Student: A tyrosine sits on a loop of the target, the sugar lactone lactonase YvrE from Bacteroidota, with a helical minibinder of 90 residues modelled against it.

Target: MKATPIFDIKPVHGEGPLWCPIQKTFYCVDLIKGSYFKVDWMTGTSQEFNVGQELGVIGLCENGKTVVGVRDGFGFYDETTNRLELVADSPELDVPERRMNDGAIDPKGRFFAGTMEYDGTNDTGNLYRLDADHSVHHLESDIFITNGMGWSPDGKTYYMIDTNRNVLYGYDYDIETGNISNRRNHIKWPKNEFPDGMTVDSEGGFWVAIWDGYKVSHFSAEGQWIEDIAVPVRHVTSCCFGGEDLKTLLITTSRINLSEKEQKENPLAGRCFVVETDTVGQVEPRFKG

Starting binder: MSREAFFEFAIILYFVMYDFRYYLNNPGAREDQKERVRELRADFFEELFDFREEAKENDDEDDDEILERLREIVDNFIEEFREIMEEEEQ

The predicted pose of the binder on its target:
Amino acid sequence: MKATPIFDIKPVHGEGPLWCPIQKTFYCVDLIKGSYFKVDWMTGTSQEFNVGQELGVIGLCENGKTVVGVRDGFGFYDETTNRLELVADSPELDVPERRMNDGAIDPKGRFFAGTMEYDGTNDTGNLYRLDADHSVHHLESDIFITNGMGWSPDGKTYYMIDTNRNVLYGYDYDIETGNISNRRNHIKWPKNEFPDGMTVDSEGGFWVAIWDGYKVSHFSAEGQWIEDIAVPVRHVTSCCFGGEDLKTLLITTSRINLSEKEQKENPLAGRCFVVETDTVGQVEPRFKG
Amino acid sequence: MSREAFFEFAIILYFVMYDFRYYLNNPGAREDQKERVRELRADFFEELFDFREEAKENDDEDDDEILERLREIVDNFIEEFREIMEEEEQ
């Protein structure tokens, strides 16, 4: 399979793709610019909302706002007032070299998000959970780059990528508490392959963007490689399922740190990409806080 | 800090940070040089953190003033970084 460009938006560092089936709207972030985009699926018309900080991740809320993970912590962005309201500080707010990165909403509407060092040099990153009462809970330590995460369709397993350890971890997940335990290596890559963002499909399979790899890799629920989807740009960052039947794979890419020569060789870098699949994805839950 | 000044700040930060990581993972660099780069990196992040907090509190400073101060900070660290990389062992 080969992905083709979609939409006219061109983030510098595209990440955090998200699909809203009710509104038929695609979202993604430009992490470095501190913006998220809303793209109407039917028309391709886009809006951009700049939240005023580096933006690692967004989620949709039951209250109609957008929940965000930004450098300074967790907050809501109100599109009608164009205001960011922080509701919980990052536990690492006073640590100069760290920021928030990737995240996702769990099956019970809690917001998981992780930290990393700006340059990914040391394994000082952590994973946190924001609950509906806006309390912040520490879940995991000693991560280089907290990246793509998701849950098995049966709600019993949590998965998270550490890009610089070249691993997709699996955890036992307690859906009633939001706690994780019993970390194990579920998928390992060679040292020269860098798994980034990912999504878990309705059969428990994994679709993993490979940074610097020109591809999204597809794995079975058991962690067996199935296929690669070719993407015509070097820096593939994340993916999600969307479209009317939730079978369209939507892919984000980045143009960060490309030389002038590399930019000429990757003219579509930063664009979003699409491929039609025979696989049904999962819809991300809404934040309940 | 204005949204445009923030974007310029973020771009500069990512360029410089990429150089730190690249150098620290270079097996050809001497370990004494790497240790000095680790110290420089810590000082850089601390100075930029202080700069960011000061810029948030100073409503009177316009974007050009913020970016000029930032460029001076970054230029100084780039020069120190280059001096470490080019230093010969004696």
């Amino acid at each position: 399979m080969k992905a083709t460009p979609i939409f006219d938006i061109k983030p510098v560092h595209g990440e955090g793709p998200l699909w809203c089936p009710i509104q038929k709207t695609f979202y993604c972030v430009d992490l470095i610019k501190g913006s998220y985009f809303k793209v109407d699926w039917m028309t391709g018309t886009s809006q951009e909302f700049n939240v005023g900080q580096e933006l690692g991740v967004i989620g949709l809320c039951e209250n109609g706002k957008t929940v965000v993970g930004v450098r300074d912590g967790f907050g809501f962005y109100d599109e009608t007032t164009n205001r960011l309201e922080l509701v919980a500080d990052s536990p690492e707010l006073d640590v100069p070299e760290r920021r928030m990165n990737d995240g996702a909403i769990d099956p019970k509407g809690r917001f998981f998000a992780g930290t990393m060092e700006y340059d990914g040099t040391n394994d000082t990153g952590n994973l946190y959970r924001l609950d509906a009462d806006h309390s912040v809970h520490h879940l995991e330590s000693d991560i280089f780059i907290t990246n793509g995460m998701g849950w098995s369709p049966d709600g019993k397993t949590y998965y998270m990528i550490d890009t610089n350890r070249n691993v997709l971890y699996g955890y036992d997940y307690d859906i009633e508490t939001g706690n994780i335990s019993n970390r194990r290596n579920h998928i390992k890559w060679p040292k020269n392959e860098f798994p980034d963002g990912m999504t878990v499909d309705s059969e428990g399979g994994f679709w993993v963007a490979i940074w610097d790899g020109y591809k999204v890799s597809h794995f079975s629920a058991e962690g067996q490689w199935i296929e690669d989807i070719a993407v015509p740009v070097r820096h593939v960052t994340s993916c999600c399922f969307g479209g009317e039947d939730l079978k369209t794979l939507l892919i984000t890419t980045s143009r960060i740190n490309l030389s002038e020569k590399e930019q000429k060789e990757n003219p579509l870098a930063g664009r979003c990409f699409v491929v039609e699949t025979d696989t049904v994805g999962q819809v991300e839950p809404r934040f309940k806080g | 800090m204005s949204r445009e000044a923030f974007f310029e700040f973020a771009i500069i930060l990512y360029f410089v940070m990429y150089d730190f990581r690249y150098y620290l993972n270079n097996p050809g660099a001497r370990e004494d040089q790497k240790e000095r780069v680790r110290e420089l990196r810590a000082d850089f992040f601390e100075e930029l953190f202080d700069f960011r907090e000061e810029a948030k509190e100073n409503d009177d400073e316009d974007d050009d003033e913020i970016l000029e101060r930032l460029r001076e900070i970054v230029d100084n660290f780039i020069e120190e970084f280059r001096e470490i990389m080019e230093e010969e062992e004696q």

What surrounds that tyrosine?

Tutor: The target's Tyr118 lies between the acidic Glu117 and Asp119, and both binder helices touch it. Every structure and outcome here is a computed prediction, with nothing measured. Each variant is compared with the incumbent, the best design so far.

Student: Take R41F. The binder's Arg41, on helix 2, forms salt bridges with the target's Glu117 and Asp119.

Tutor: It ranks far worse, with no reliable binding pose predicted. Phenylalanine probably fails because it offers those carboxylates neither charge nor hydrogen bonds.

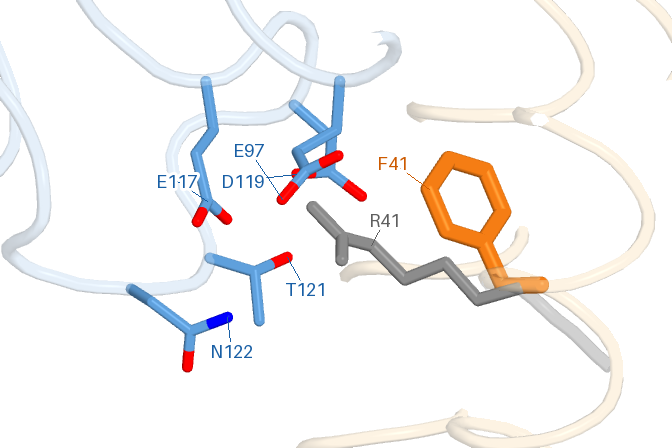
R41F overlaid on the earlier pose near the target's Glu117 and Asp119, with the old side chain gray, the new one orange and target residues blue. Each close-up shows one of several predicted models, with close polar atoms joined by dashes; some don't hold up in repeat predictions, and the text doesn't count them.

Student: And A10G? Ala10, on binder helix 1, rests against the target's Ile32.

Tutor: The ranking is about level. Glycine only grazes Ile32, so the methyl group apparently adds little.

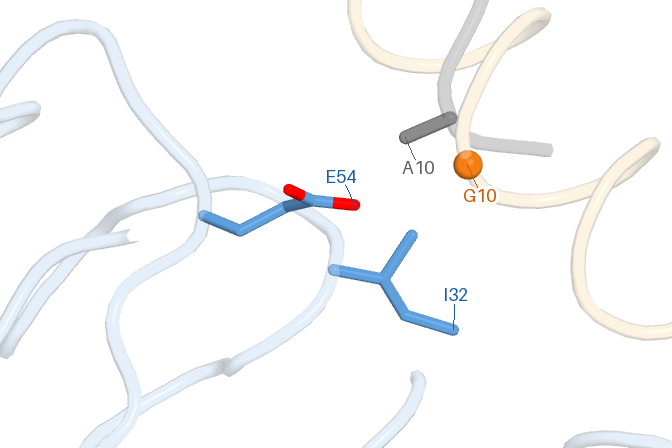
A10G beside the target's Ile32 and Glu54.

Student: What about R41N, at the arginine paired with the target's Glu117 and Asp119?

Tutor: It scores far below the start, and no dependable pose emerges. Asparagine is polar but short and neutral, which suggests this position needs reach, positive charge or both.

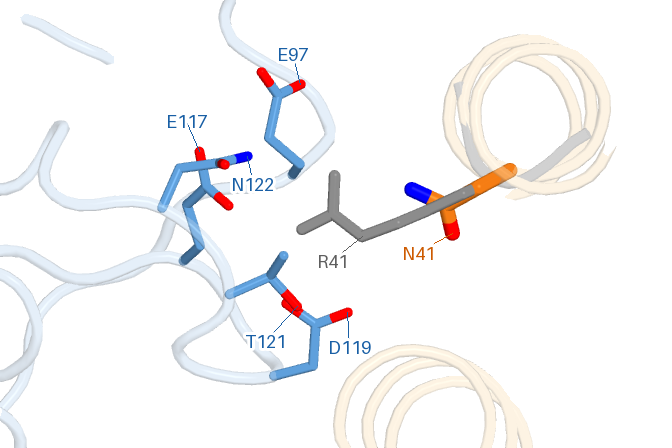
R41N overlaid on the earlier pose near the target's Glu117 and Asp119.

Student: In F7Y, the old ring on helix 1 touches the target's Val12, Ile32 and Lys33.

Tutor: Little changes in rank. Tyrosine keeps Val12 and Lys33 but loses Ile32, and its hydroxyl finds no evident partner.

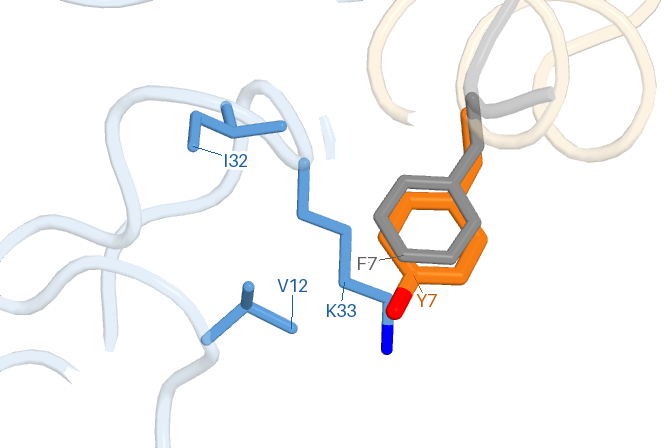
F7Y with the target's Val12, Ile32 and Lys33.

Student: How about F7T/F15G/R41K/E46R? Besides the Phe7 and Arg41 contacts, the binder's Phe15 brushes the target's Asn257, and Glu46 brushes its Pro96.

Tutor: This ranks better and becomes the incumbent. Lys41 keeps both salt bridges and hydrogen-bonds to the target's Thr121, consistent with a need for a long, positive side chain. The Gly15 backbone hydrogen-bonds to Asn257, Thr7 retains only Lys33, and Arg46 has no lasting contact.

Elsewhere, the binder's Ile11 shifts from the target's Ile32 to Val12 and Ile256, and Tyr14 gains a hydrogen bond to the target's Glu54. The binder's Arg3 and Lys56 lose a hydrogen bond and a salt bridge, respectively. No single replacement can take the credit.

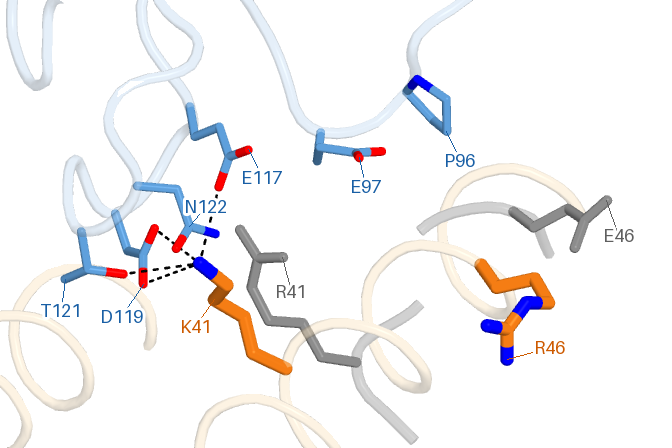
R41K and E46R with the target's Pro96, Glu117, Asp119 and Thr121.

Student: Then I11E, where isoleucine now meets the target's Val12 and Ile256?

Tutor: It roughly ties, so Ile11 stays. Glutamate keeps those contacts and adds a salt bridge to the target's Arg255, a gain perhaps offset by the cost of partly burying a charge.

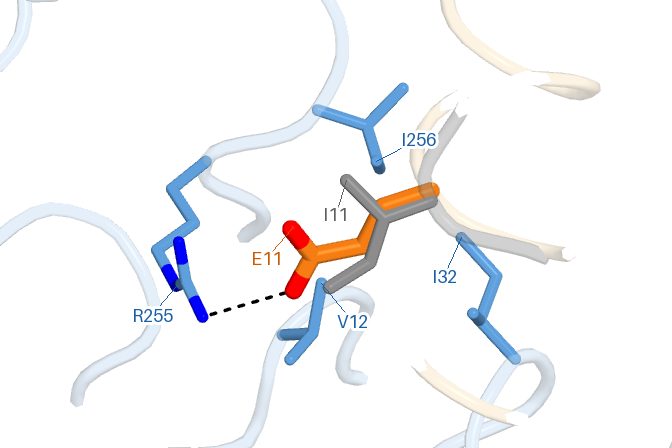
I11E among the target's Val12, Arg255 and Ile256.

Student: F45N replaces a helix 2 ring lying against the target's Glu97 and Tyr118.

Tutor: The variant scores above the incumbent and succeeds it. Asn45 only skims the target's Asp119, while the binder's Arg21 gains the target's Ile145 and Ile11 loses Ile256. These contacts don't readily explain the improvement, though a small polar residue may suit the acidic surroundings.

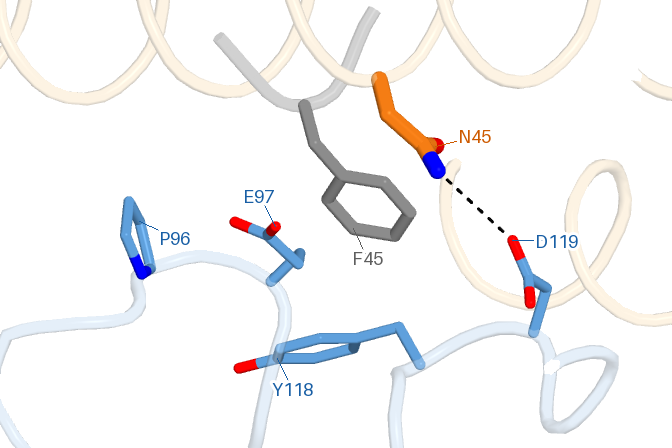
F45N near the target's Glu97, Tyr118 and Asp119.

Student: Consider F6Y/Y18F/F20K/R21E, all on helix 1. Phe6 touches the target's Glu54, Tyr18 its Trp211, Ile256 and Asn257, and Phe20 just reaches its Thr121. Arg21 hydrogen-bonds to the target's Asp119 backbone and meets Thr121 and Ile145.

Tutor: The set ranks far worse, without a trustworthy pose. Reversing the charge at position 21, near an acidic loop, is a plausible cause, but it isn't tested alone.

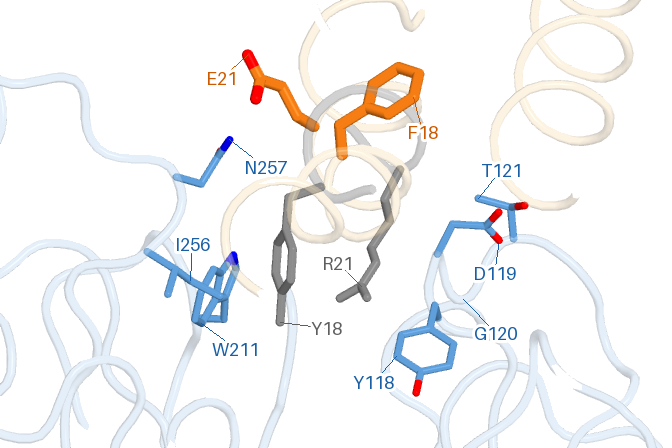
R21E and Y18F overlaid on the earlier pose near the target's Asp119, Thr121, Trp211 and Asn257.

Student: And R3N/F6R/Y22K/R52N? The binder's Arg3 touches the target's Asn50, and Phe6 its Glu54. Tyr22 hydrogen-bonds to the target's Trp211 and touches Asp212. Arg52, though near the target's like-charged Arg71, hydrogen-bonds to its Tyr118 and Pro96 backbone.

Tutor: This scores far below the incumbent, and its placement is uncertain. Losing the hydrogen bonds of Tyr22 or Arg52 could be responsible, but the effects can't be separated.

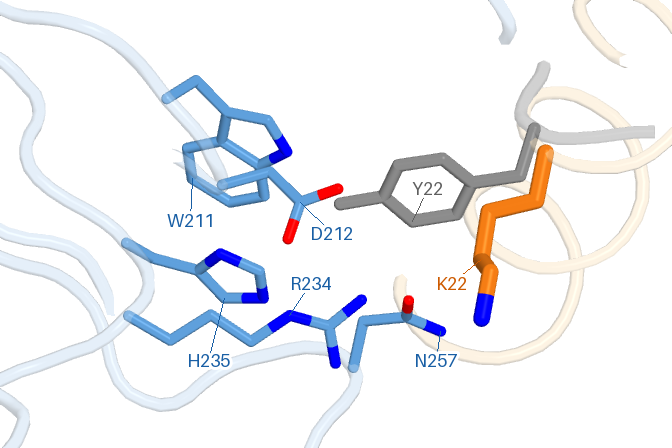
Y22K overlaid on the earlier pose near the target's Trp211 and Asp212.

Student: What of L24E? Leu24, on helix 1, leans on the target's Thr121.

Tutor: It ranks far worse, and no convincing complex is predicted. Glutamate probably sacrifices a nonpolar contact while bringing negative charge toward the target's acidic loop.

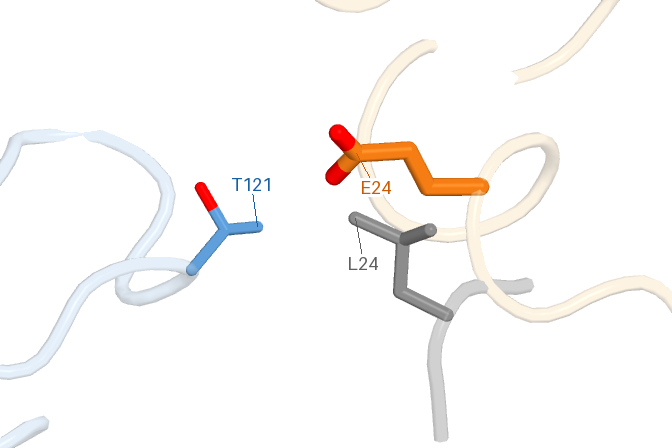
L24E beside the target's Thr121.

Student: Now F6R by itself, replacing the ring against the target's Glu54.

Tutor: It ranks better, giving a new incumbent. Arg6 hydrogen-bonds to the target's Asn50 and lies against Gly52, and the binder's Ile11 regains Ile256. A long hydrogen-bond donor seems to suit this polar patch. The earlier set containing F6R therefore probably suffered from its other replacements.

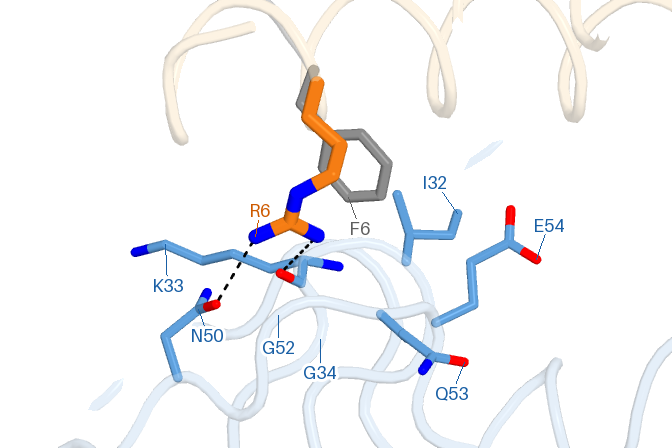
F6R with the target's Asn50, Gly52 and Glu54.

Student: Take Y14R/R21S/R52Y/K56F. The binder's Tyr14 nestles among the target's Leu31, Ile32, Glu54, Arg99, Tyr118 and Ile256, hydrogen-bonding to Arg99. Arg21 and Arg52 hold the hydrogen bonds described earlier, and Lys56 has no regular partner.

Tutor: The variant falls far below the incumbent, with no credible pose. Arginine at 14 would put positive charge in a largely nonpolar pocket beside Arg99, although losing Arg21 or Arg52 could matter as much.

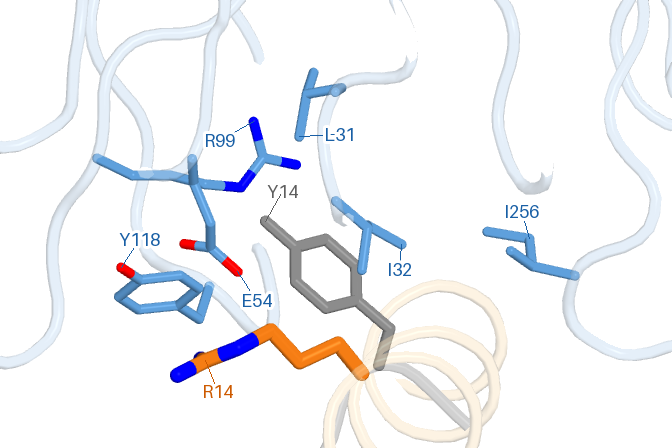
Y14R among the target's Leu31, Ile32, Arg99 and Tyr118.

Student: And F49Y? Phe49, on helix 2, covers the target's Pro96, Glu97 and Tyr118.

Tutor: It ranks far worse. Tyr49 keeps only Pro96, the binder's Leu13 loses the target's Tyr118, and Arg52 loses its hydrogen bonds to Pro96 and Tyr118. The hydroxyl seems not to fit, unsettling the neighbors.

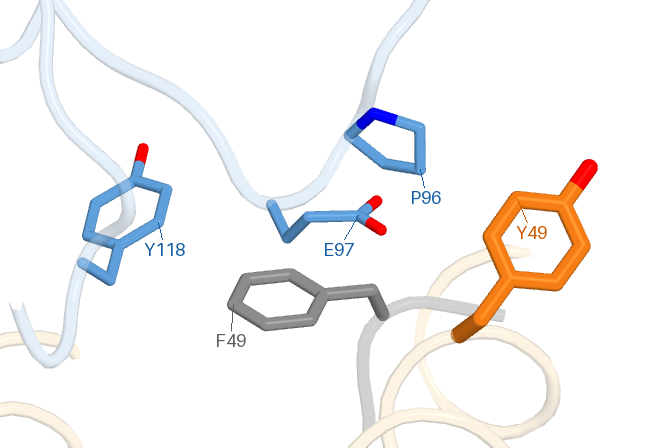
F49Y with the target's Pro96, Glu97 and Tyr118.

Student: Y14F alters the pocket tyrosine that hydrogen-bonds to the target's Arg99.

Tutor: It scores about the same, so Tyr14 remains. Phenylalanine preserves the packing without that bond, suggesting the ring matters more than the hydroxyl.

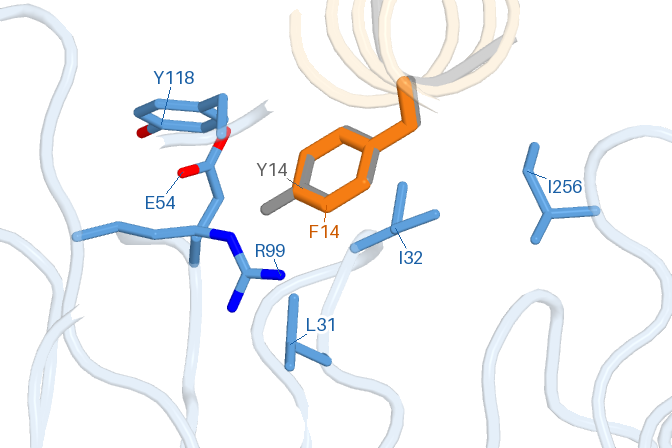
Y14F among the target's Ile32, Arg99, Tyr118 and Ile256.

Student: What about A10L? The binder's Ala10 now only grazes the target's Ile32 and Glu54.

Tutor: It scores above the incumbent and is carried forward. Leucine fits against both, probably filling space that alanine and glycine leave empty. The binder's Arg52 gains a salt bridge to Glu54 and loses its bond to the Pro96 backbone, while Tyr14 loses its packing against Glu54.

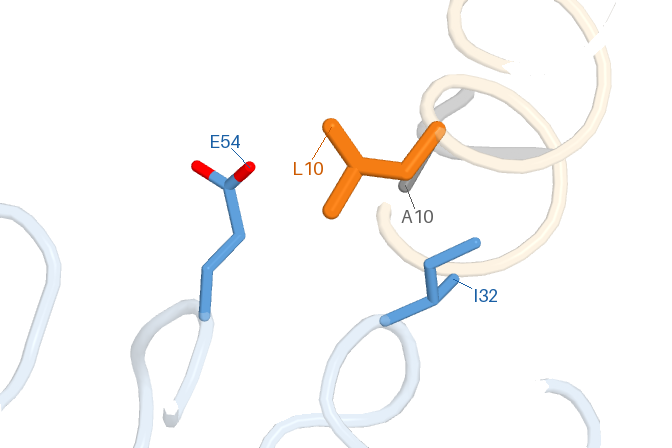
A10L against the target's Ile32 and Glu54.

Student: Which design is best overall?

Tutor: That one, carrying F6R/F7T/A10L/F15G/R41K/F45N/E46R. It ranks far better than the start, and its interface is predicted with confidence.

Final binder: MSREARTEFLIILYGVMYDFRYYLNNPGAREDQKERVRELKADFNRELFDFREEAKENDDEDDDEILERLREIVDNFIEEFREIMEEEEQ

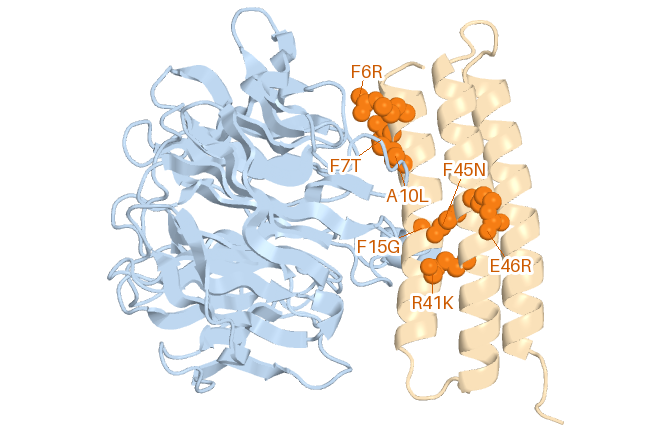
The final complex, with the target pale blue, the binder pale orange and side chains that differ from the start as orange spheres.

Student: So what does this target want from a binder?

Tutor: The predictions favor an aromatic ring at binder position 14, leucine at 10 against the target's Ile32, and phenylalanine at 49 beside its Pro96 and Tyr118. Along the target's acidic loop, they favor lysine or arginine at 41, leucine at 24 and asparagine over phenylalanine at 45. Arginine suits position 6, near the target's Asn50.

The binder's Tyr18, Arg21, Tyr22 and Arg52 also carry the modelled interface, though they are only changed in groups. Positions 7 and 11 appear more tolerant. The predictions argue against phenylalanine or asparagine at 41, glutamate at 24 and an added hydroxyl at 49.